# Designing a minibinder for a Symmachiella dynata protein

The target is a putative methyltransferase from Symmachiella dynata.

Target sequence: MRTNYEAHDIPYRRKKAAGWPGWNSAEEVHDCIQTLNGLLEPLEVASTADVCEIGCGAGNLTDTLADRGWSVTGVDVSNVAIHWARERCRQQNVTFLRGNICERELFAPASFDLIIDGLCLHCIIGEDRDRVISNLSYWLKPGGRIVVFTMCGEPKGKDRAGYDPKSRCAFSGDIAVRYFAKAEEIIDEFRKESLQCTFQQVVDPPNEQASLRALFEKPR

Starting minibinder: ENFFKAMGFSRAFLSELLRFLSSWLSRAEKGEVEEEYNLTPEEVKKDSEEFKEIREEVKEALE

Structure prediction before any mutation:
């Protein structure tokens, strides 16, 4: 099972969902920014760092990353999101790229000191997950780090109706749209690529979707 | 089936997206986007067709 890039009948909404930012309100964007800032604050990252945000959407988080002075690349599959991000974020240290992170040639090897996932990885399905995480490791410099903020555990909201606990995918019709693994299983996907987990925290509020906040490091 | 209603985007988000799309399409019609975004005329035409479709969906979601 994979993210459906090949089907001639890919539903329009699934194409847009796969490449669209998932935030619906200013509060949700603010909460994500606060979470990522909390993960980034204890990291000692050089002001000259090369940073990539995967699934940057319309650049809501990318602007915050650029304020730290880094050289930031935001990548998303959505053409509309990238055009919007370029208009919203005018900082000279930011580049927005329309691209698919399943494609290894998108970046040269050892391009980034830091890669950021802000609610993107749970949209990557099946065999594409192994491909993406392998690509993240390939693009990461030795000693580089990955910040992950992703949904985990069973769905608590709208995705419950289409959820299959054996595949851990939420379905819309017959197409998998989100992956809801246990936090430990997600961490193991990164360990399989020799990315060591150096911090992990699960936040599981009673009435909100659980999320994993994690840091991974590539060996030197 | 409207994508933006199904995804549950806020009205504030949809309003901002609509303003962006309308502004971009207006500038594209005036020939102002090719150099700004390093686009060929063929790319502008393709992007304009996509953005017009999205704009209509966003308008429906706001109604």
């Amino acid at each position: 099972m994979r993210t459906n890039y090949e089907a001639h009948d890919i539903p329009y909404r699934r194409k847009k969902a796969a490449g669209w930012p998932g935030w619906n309100s200013a509060e949700e964007v603010h909460d994500c920014i606060q979470t990522l800032n909390g993960l980034l604050e204890p990291l000692e990252v050089a002001s000259t760092a090369d940073v990539c945000e995967i699934g940057c959407g319309a650049g809501n988080l990318t602007d915050t990353l650029a304020d730290r002075g880094w050289s930031v690349t935001g990548v998303d599959v959505s053409n509309v999101a990238i055009h919007w991000a370029r208009e919203r974020c005018r900082q000279q240290n930011v580049t927005f790229l329309r691209g698919n992170i399943c494609e290894r040639e998108l970046f040269a090897p050892a391009s980034f000191d830091l890669i950021i996932d802000g609610l993107c990885l749970h949209c990557i399905i099946g065999e594409d997950r192994d491909r993406v995480i392998s690509n993240l490791s390939y693009w990461l410099k030795p000693g580089g780090r990955i910040v992950v903020f992703t949904m985990c555990g069973e769905p608590k909201g709208k995705d419950r109706a289409g959820y299959d606990p054996k595949s851990r995918c939420a379905f819309s019709g017959d197409i998998a749209v989100r992956y809801f693994a246990k936090a430990e299983e997600i961490i193991d996907e990164f360990r399989k690529e020799s990315l060591q987990c150096t911090f992990q925290q699960v936040v599981d509020p009673p009435n909100e979707q659980a999320s994993l906040r994690a840091l991974f490091e590539k060996p030197r | 089936e409207n994508f933006f209603k199904a995804m549950g985007f806020s009205r504030a988000f949809l309003s901002e997206l609509l303003r962006f799309l309308s502004s971009w399409l207006s500038r594209a019609e005036k020939g102002e986007v090719e150099e700004e975004y390093n686009l060929t005329p063929e790319e502008v035409k393709k992007d304009s067709e996509e953005f017009k479709e999205i704009r209509e969906e966003v308008k429906e979601a706001l109604e």

All structures and binding effects here are computed predictions, not experimental findings.

## 1. Binder positions 7 and 9

The first candidate has glutamate in place of Met7, which touches the target's Ala17, and alanine in place of Phe9, which lies against its Trp20, Trp23 and Asn24. How does it stack up against the starting design?

It is predicted to come out ahead and becomes the running best. Glu7 forms salt bridges with the target's Lys158 and Arg178, while Ala9 keeps only the Trp23 contact. The charge pairing plausibly helps, though the two substitutions cannot be judged separately here.

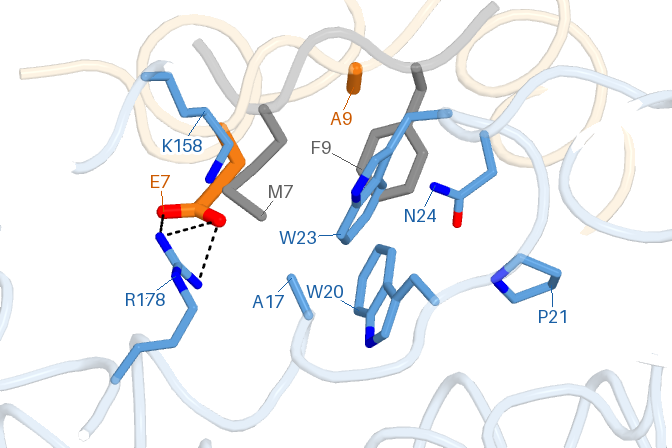
Glu7 and Ala9 near the target's Trp23, Lys158 and Arg178, with old side chains gray, new ones orange and target residues blue. Each close-up shows one of several predicted models, with close polar atoms joined by dashes; a bond that most other predictions lack is treated as absent in the text.

## 2. Binder positions 17 and 26

Phenylalanine goes in place of Leu17, which meets the target's Trp20 and Trp84, and glutamate in place of Ser26, which has no lasting target contact. Is this an improvement?

Yes, a predicted improvement, and both substitutions carry forward. Phe17 rests against the target's Val80 and Trp84, while Glu26 stays out of contact. The ring may fill this nonpolar patch better, although its effect is not isolated.

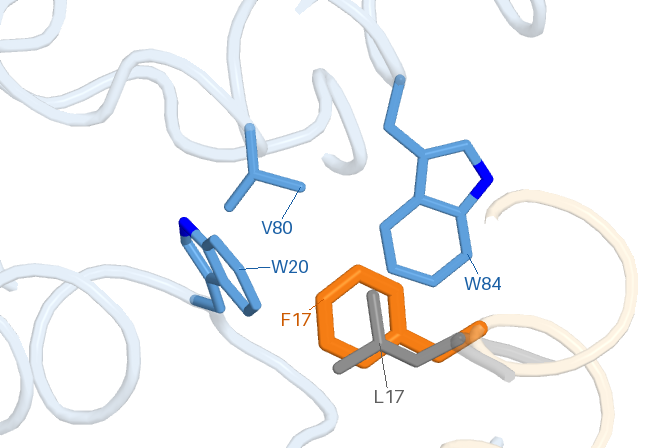
Phenylalanine in place of Leu17, with the target's Trp20, Val80 and Trp84.

## 3. Binder positions 1 and 7

Suppose we put tryptophan in place of Glu1, which is clear of the target, and phenylalanine in place of Glu7, which touches the target's Trp23 and pairs with Lys158 and Arg178. Would the binder become poorer?

Yes, it is predicted to be poorer. The binder shifts, with Trp1 grazing the target's Ser172 and Phe7 meeting Trp20. The lost salt bridges are a likely cost, though either substitution could contribute.

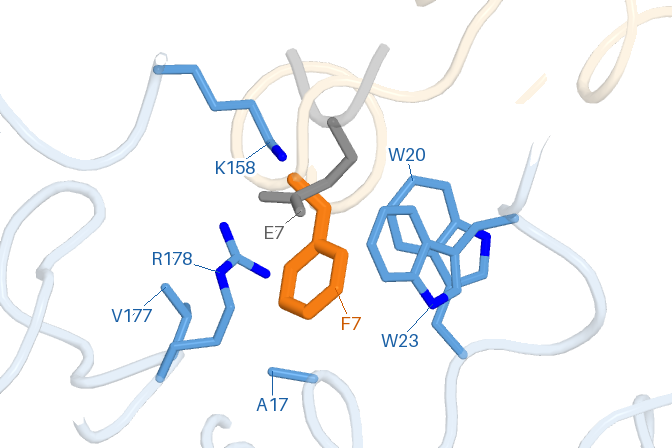
Phenylalanine in place of Glu7, with the target's Trp20, Lys158 and Arg178.

## 4. Binder positions 8 and 54

Next come glutamate in place of Gly8, which brushes the target's Trp23, and arginine in place of Ile54, which contacts its Lys16 and Val80. Should we expect to keep, gain or lose binding?

A large loss is expected. Glu8 finds no steady partner, Arg54 lies against the target's Arg13, and the binder's first helix loses touch with Trp23 as the pose moves. Giving up a nonpolar contact may hurt, as may losing glycine's freedom in a loop.

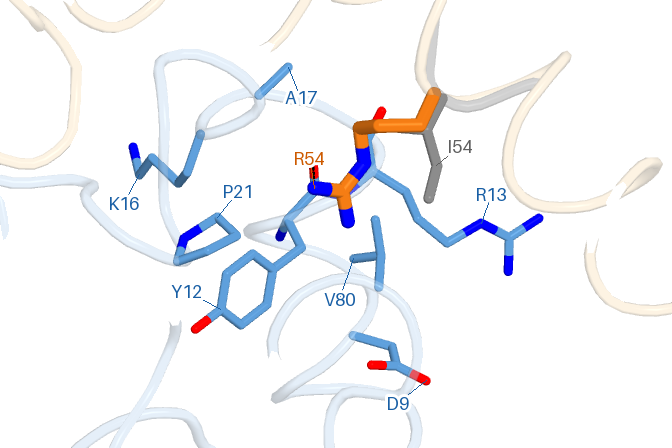
Arginine in place of Ile54, with the target's Arg13, Lys16 and Val80.

## 5. Binder position 7

Now take phenylalanine in place of Glu7 alone, at the site beside the target's Trp23, Lys158 and Arg178. Does it improve or worsen binding?

It worsens predicted binding. Phe7 still touches Trp23, but an uncharged ring cannot form salt bridges. This suggests that the glutamate's charge matters.

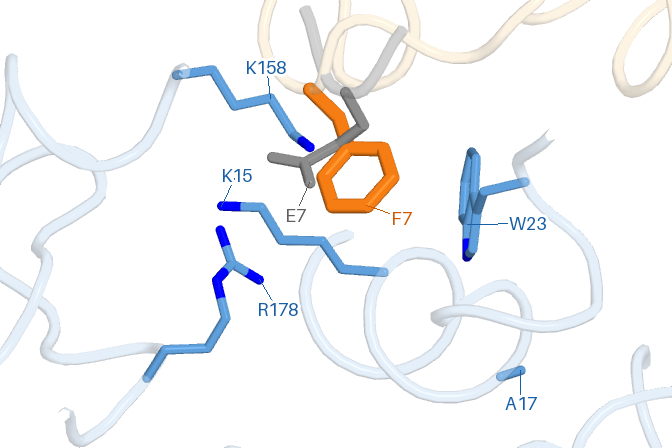
Phenylalanine in place of Glu7, with the target's Trp23, Lys158 and Arg178.

## 6. Binder position 7

With tyrosine in place of Glu7, a ring bearing a hydroxyl takes over from the partner of the target's Lys158 and Arg178. How does it compare with the running best?

It falls behind in the prediction. Tyr7 contacts the target's Ala17 and Trp23, but the salt bridges vanish, as does a backbone hydrogen bond between the binder's Ser10 and that Trp23. A neutral hydroxyl seems a poor substitute for a negative charge.

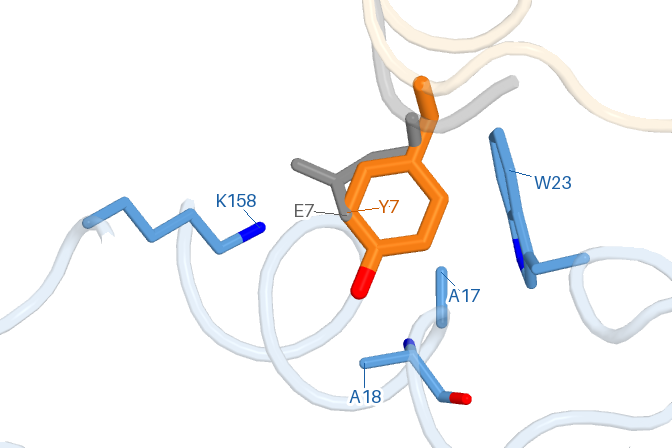
Tyrosine in place of Glu7 near the target's Ala17, Trp23 and Lys158, with the old binder laid onto the new pose.

## 7. Binder position 37

This candidate has arginine in place of Tyr37, which hydrogen-bonds to the target's Glu87. Is it an improvement over the running best?

Yes, it is predicted to bind better, and Arg37 carries forward. The hydrogen bond is gone, and Arg37 sits near the target's Arg90, a like charge. The pose also shifts, bringing the binder's Phe3 against the target's Lys16 and its first helix away from Trp23. These contacts do not readily explain the gain.

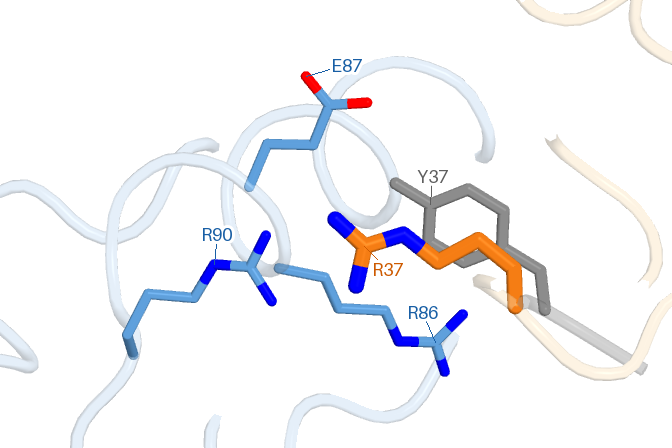
Arginine in place of Tyr37, with the target's Arg86, Glu87 and Arg90.

## 8. Binder position 63

Suppose glutamine stands in place of Glu63, the binder's final residue, which makes no steady target contact. Would binding suffer?

No, it is modelled as about as good as before, and the running best stands. Gln63 is also out of contact, so the missing charge probably matters little.

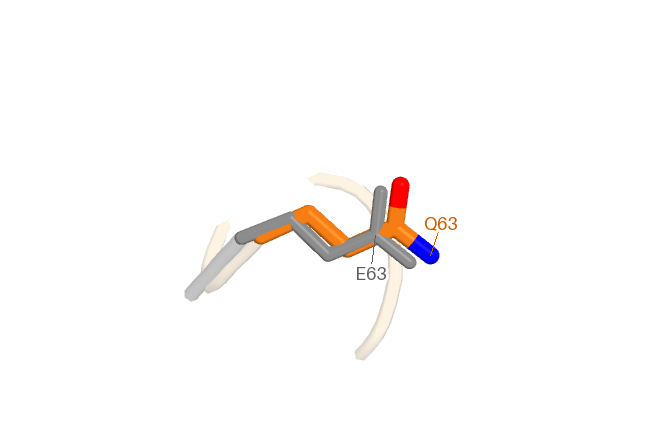
Glutamine in place of Glu63, with no target residue close enough to draw.

## 9. Binder position 17

Consider serine in place of Phe17, which now nestles against the target's Pro21, Val80 and Trp84. Is binding likely to be kept, gained or lost?

The prediction is a heavy loss. Ser17 reaches only Trp84, and the binder moves. A small polar side chain presumably leaves this nonpolar patch poorly filled.

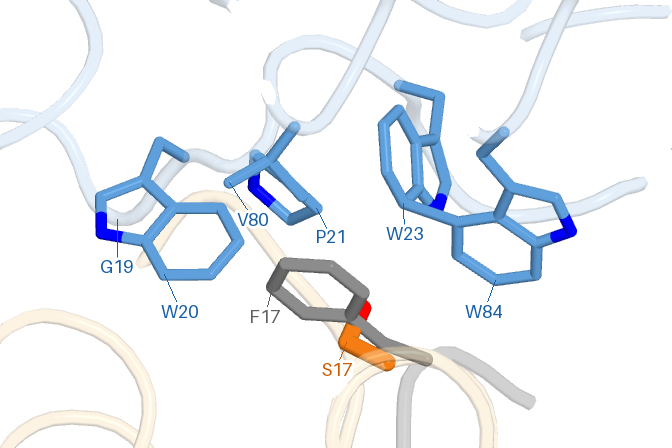
Serine in place of Phe17, with the target's Pro21, Val80 and Trp84.

## 10. Binder position 32

Lysine in place of Glu32 reverses a charge that has no regular partner on the target. Does that help or harm binding?

Neither: the prediction looks neutral, and Glu32 stays. Lys32 finds no partner either, which may be why the swap is tolerated despite a shift in pose.

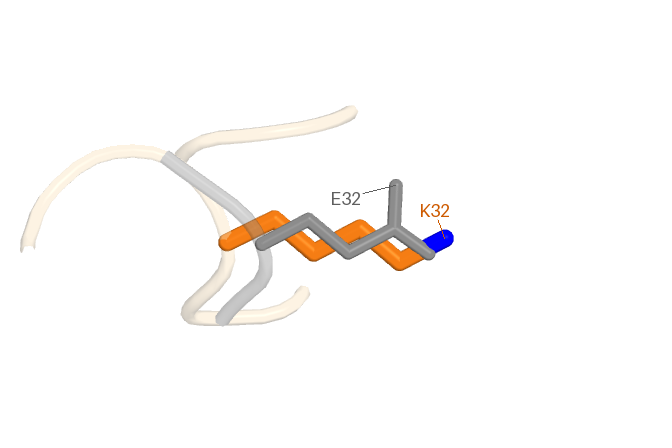
Lysine in place of Glu32, with no target residue close enough to draw.

## 11. Binder positions 29 and 35

Here we have alanine in place of Glu29 and lysine in place of Glu35, both outside the contact surface. How does the pair measure up to the running best?

It is roughly level in predicted binding and is not adopted. The binder's Arg37 now touches the target's Glu87, but neither new residue engages the target, which likely explains the even result.

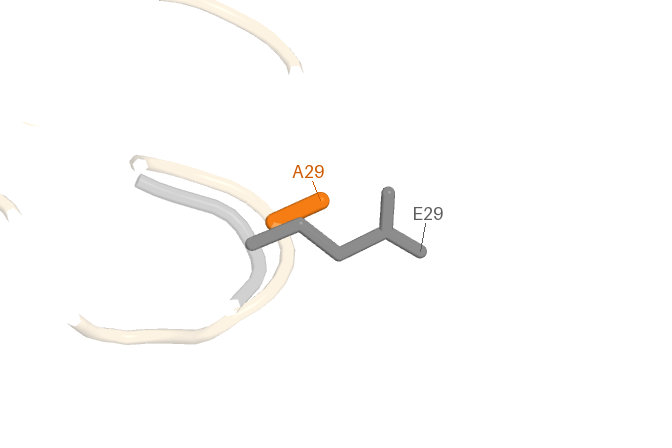
Alanine in place of Glu29, with no target residue close enough to draw.

## 12. Binder positions 51 and 54

Tyrosine goes in place of Phe51, which touches the target's Val80 and His83, and valine in place of Ile54, which also touches Val80. Is this an improvement?

No, it is predicted to be a big step backward. Tyr51 hydrogen-bonds to His83 and the backbone of Val80, while Val54 meets the target's Trp20 instead. Meanwhile, the binder's Asp47 and Glu50 lose their hydrogen bonds to His83 and Asn79, respectively. The new bonds may come at the expense of a better arrangement, though neither substitution can be singled out.

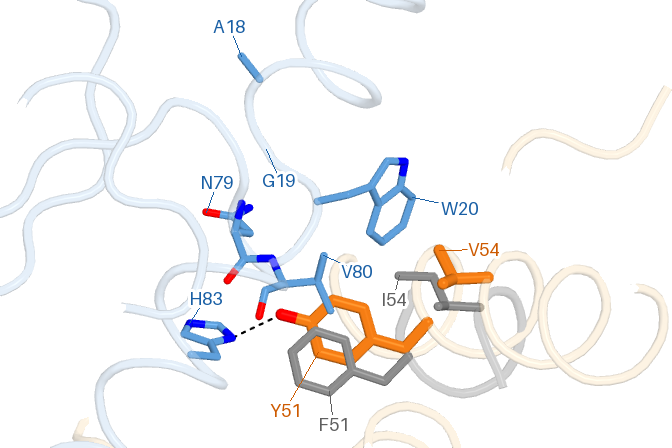
Tyr51 and Val54 replacing phenylalanine and isoleucine, with the target's Trp20, Asn79, Val80 and His83.

## 13. Binder position 22

Suppose we put glutamate in place of Ser22, which has no stable contact with the target. Would this make a poorer binder?

No, predicted binding is much the same, and Ser22 remains. Glu22 also stays clear of the target, so its charge apparently has little to act on.

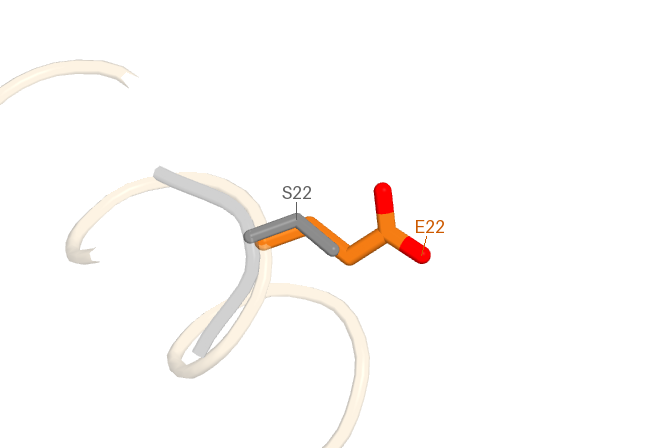
Glutamate in place of Ser22, with no target residue close enough to draw.

## 14. Binder positions 22 and 32

Now combine glutamate in place of Ser22 with lysine in place of Glu32, both away from the interface. Would you expect binding to hold, rise or fall?

It is expected to hold, leaving the running best unchanged. The pose shifts, and the binder's Phe3 trades the target's Lys16 and Ala17 for Lys15. Neither new side chain engages the target, consistent with their separate results.

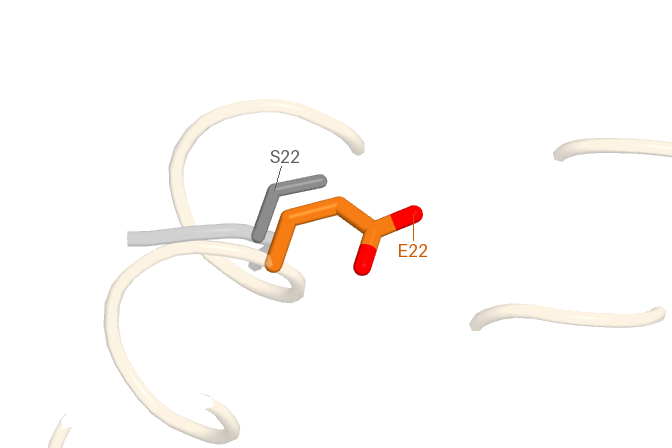
Glutamate in place of Ser22, with no target residue close enough to draw.

## 15. Binder positions 17 and 37

This candidate has tyrosine in place of Phe17, which contacts the target's Pro21, Val80 and Trp84, and phenylalanine in place of Arg37, near its Arg90. Does binding improve or worsen?

It worsens sharply in the prediction. In a shifted pose, Tyr17 exchanges Pro21 for the target's Ala17, Phe37 meets its His83 and Arg86, and the binder's Glu50 loses its hydrogen bond to Asn79. A hydroxyl may sit badly in the nonpolar patch, but Phe37 could also be responsible.

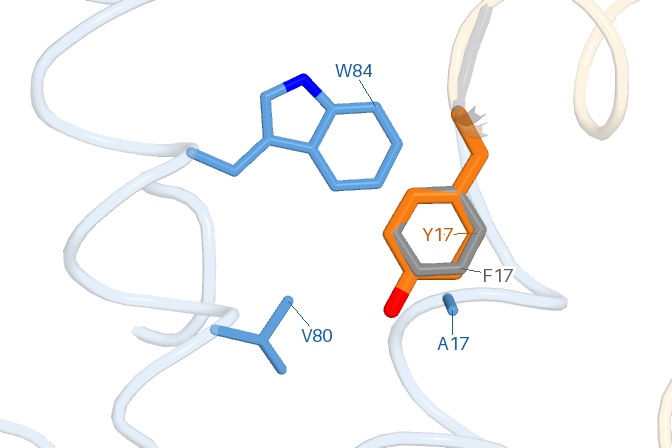
Tyrosine in place of Phe17 near the target's Ala17, Val80 and Trp84, with the old binder laid onto the new pose.

## 16. Binder positions 9 and 17

Take leucine in place of Ala9, which just grazes the target's Trp20, and methionine in place of Phe17, on its Pro21, Val80 and Trp84. Where does this stand against the running best?

Behind it, by prediction. Both new residues lie against Trp20, and Met17 keeps Val80 and Trp84 but loses Pro21. A flexible chain may fill the site less well than a flat ring, though Leu9 could share the cost.

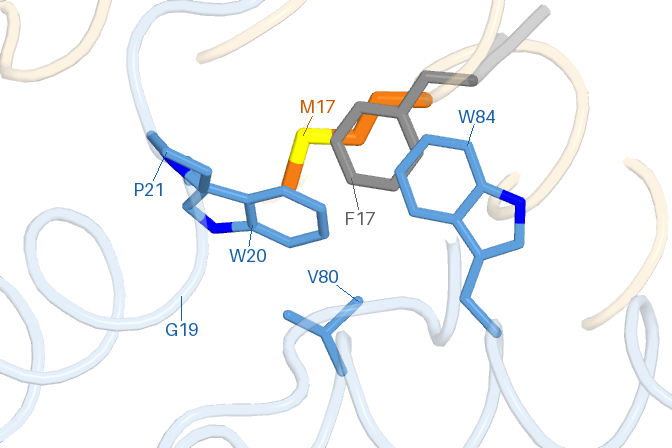
Methionine in place of Phe17, with the target's Trp20, Pro21, Val80 and Trp84.

## 17. Binder position 16

Isoleucine goes in place of Glu16, which rests against the target's Trp84. Does this make a better binder?

No, the prediction is a major step backward. Ile16 still touches Trp84, so the contacts do not explain the drop. Perhaps a side chain branched near the backbone fits this helical site badly, or the negative charge matters.

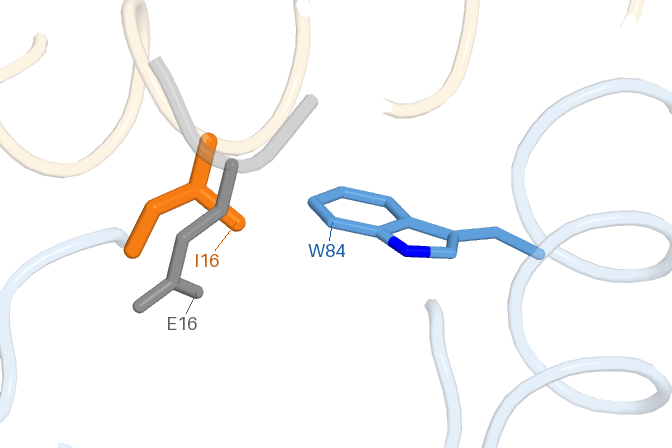
Isoleucine in place of Glu16, beside the target's Trp84.

## 18. Binder positions 20 and 54

Suppose histidine stands in place of Phe20, which contacts the target's His83, Trp84 and Glu87, and valine in place of Ile54, which touches Val80. Would the binder become poorer?

Yes, it is predicted to be far poorer. The complex cannot be placed with confidence, so no new contacts can be trusted. A smaller, more polar ring may weaken a central anchor, but Val54 also appears in candidate 12 and could contribute to both losses.

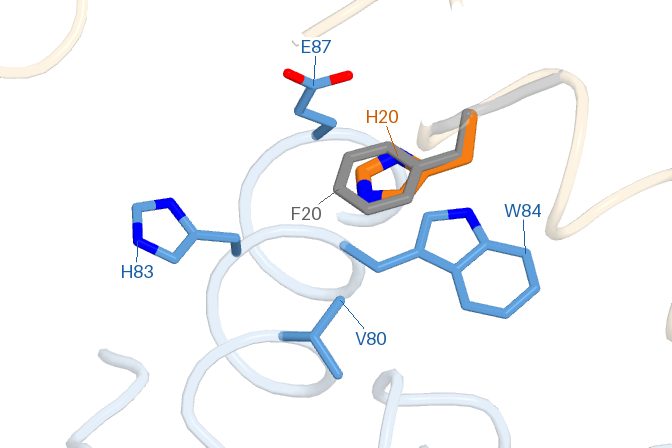
Histidine in place of Phe20 near the target's His83, Trp84 and Glu87, with the variant laid onto the earlier design's pose.

## What this target wants

The overall best is candidate 7, carrying Glu7, Ala9, Phe17, Glu26 and Arg37. It is predicted to bind far better than the starting design, with a confidently modelled interface.

Final sequence: ENFFKAEGASRAFLSEFLRFLSSWLERAEKGEVEEERNLTPEEVKKDSEEFKEIREEVKEALE

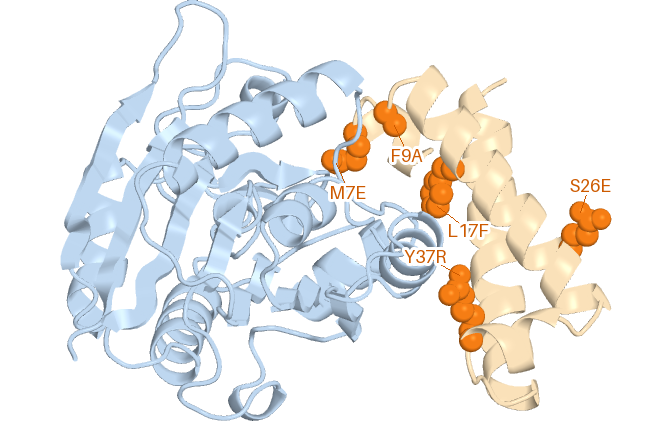
The final complex, with the target pale blue, the binder pale orange and side chains that differ from the start as orange spheres.

The predictions favor a nonpolar, largely aromatic binder face. Phe17 covers the target's Pro21, Val80 and Trp84, flanked by the binder's Phe13 and Phe20. The binder's Phe3 and Phe4 meet the target's Trp20, while Trp24, Phe51 and Ile54 cover the patch formed by the target's Val80 and His83. Of these binder residues, only Phe17 is tested alone.

Around that face, the predictions favor glutamate at binder position 7 for the target's Lys158 and Arg178. They also prefer glutamate to isoleucine at 16 and arginine to tyrosine at 37, for less evident reasons. The binder's Arg27 pairs with the target's Glu87, while Asp47 and Glu50 hydrogen-bond to its Asn79, with Asp47 also reaching His83.

The predictions argue against aromatic rings at binder position 7 and serine at 17. Changes at 20, 51 and 54 warrant caution, although they are tried only in pairs. The substitutions at 22, 29, 32, 35 and 63, away from the target, leave predicted binding about the same.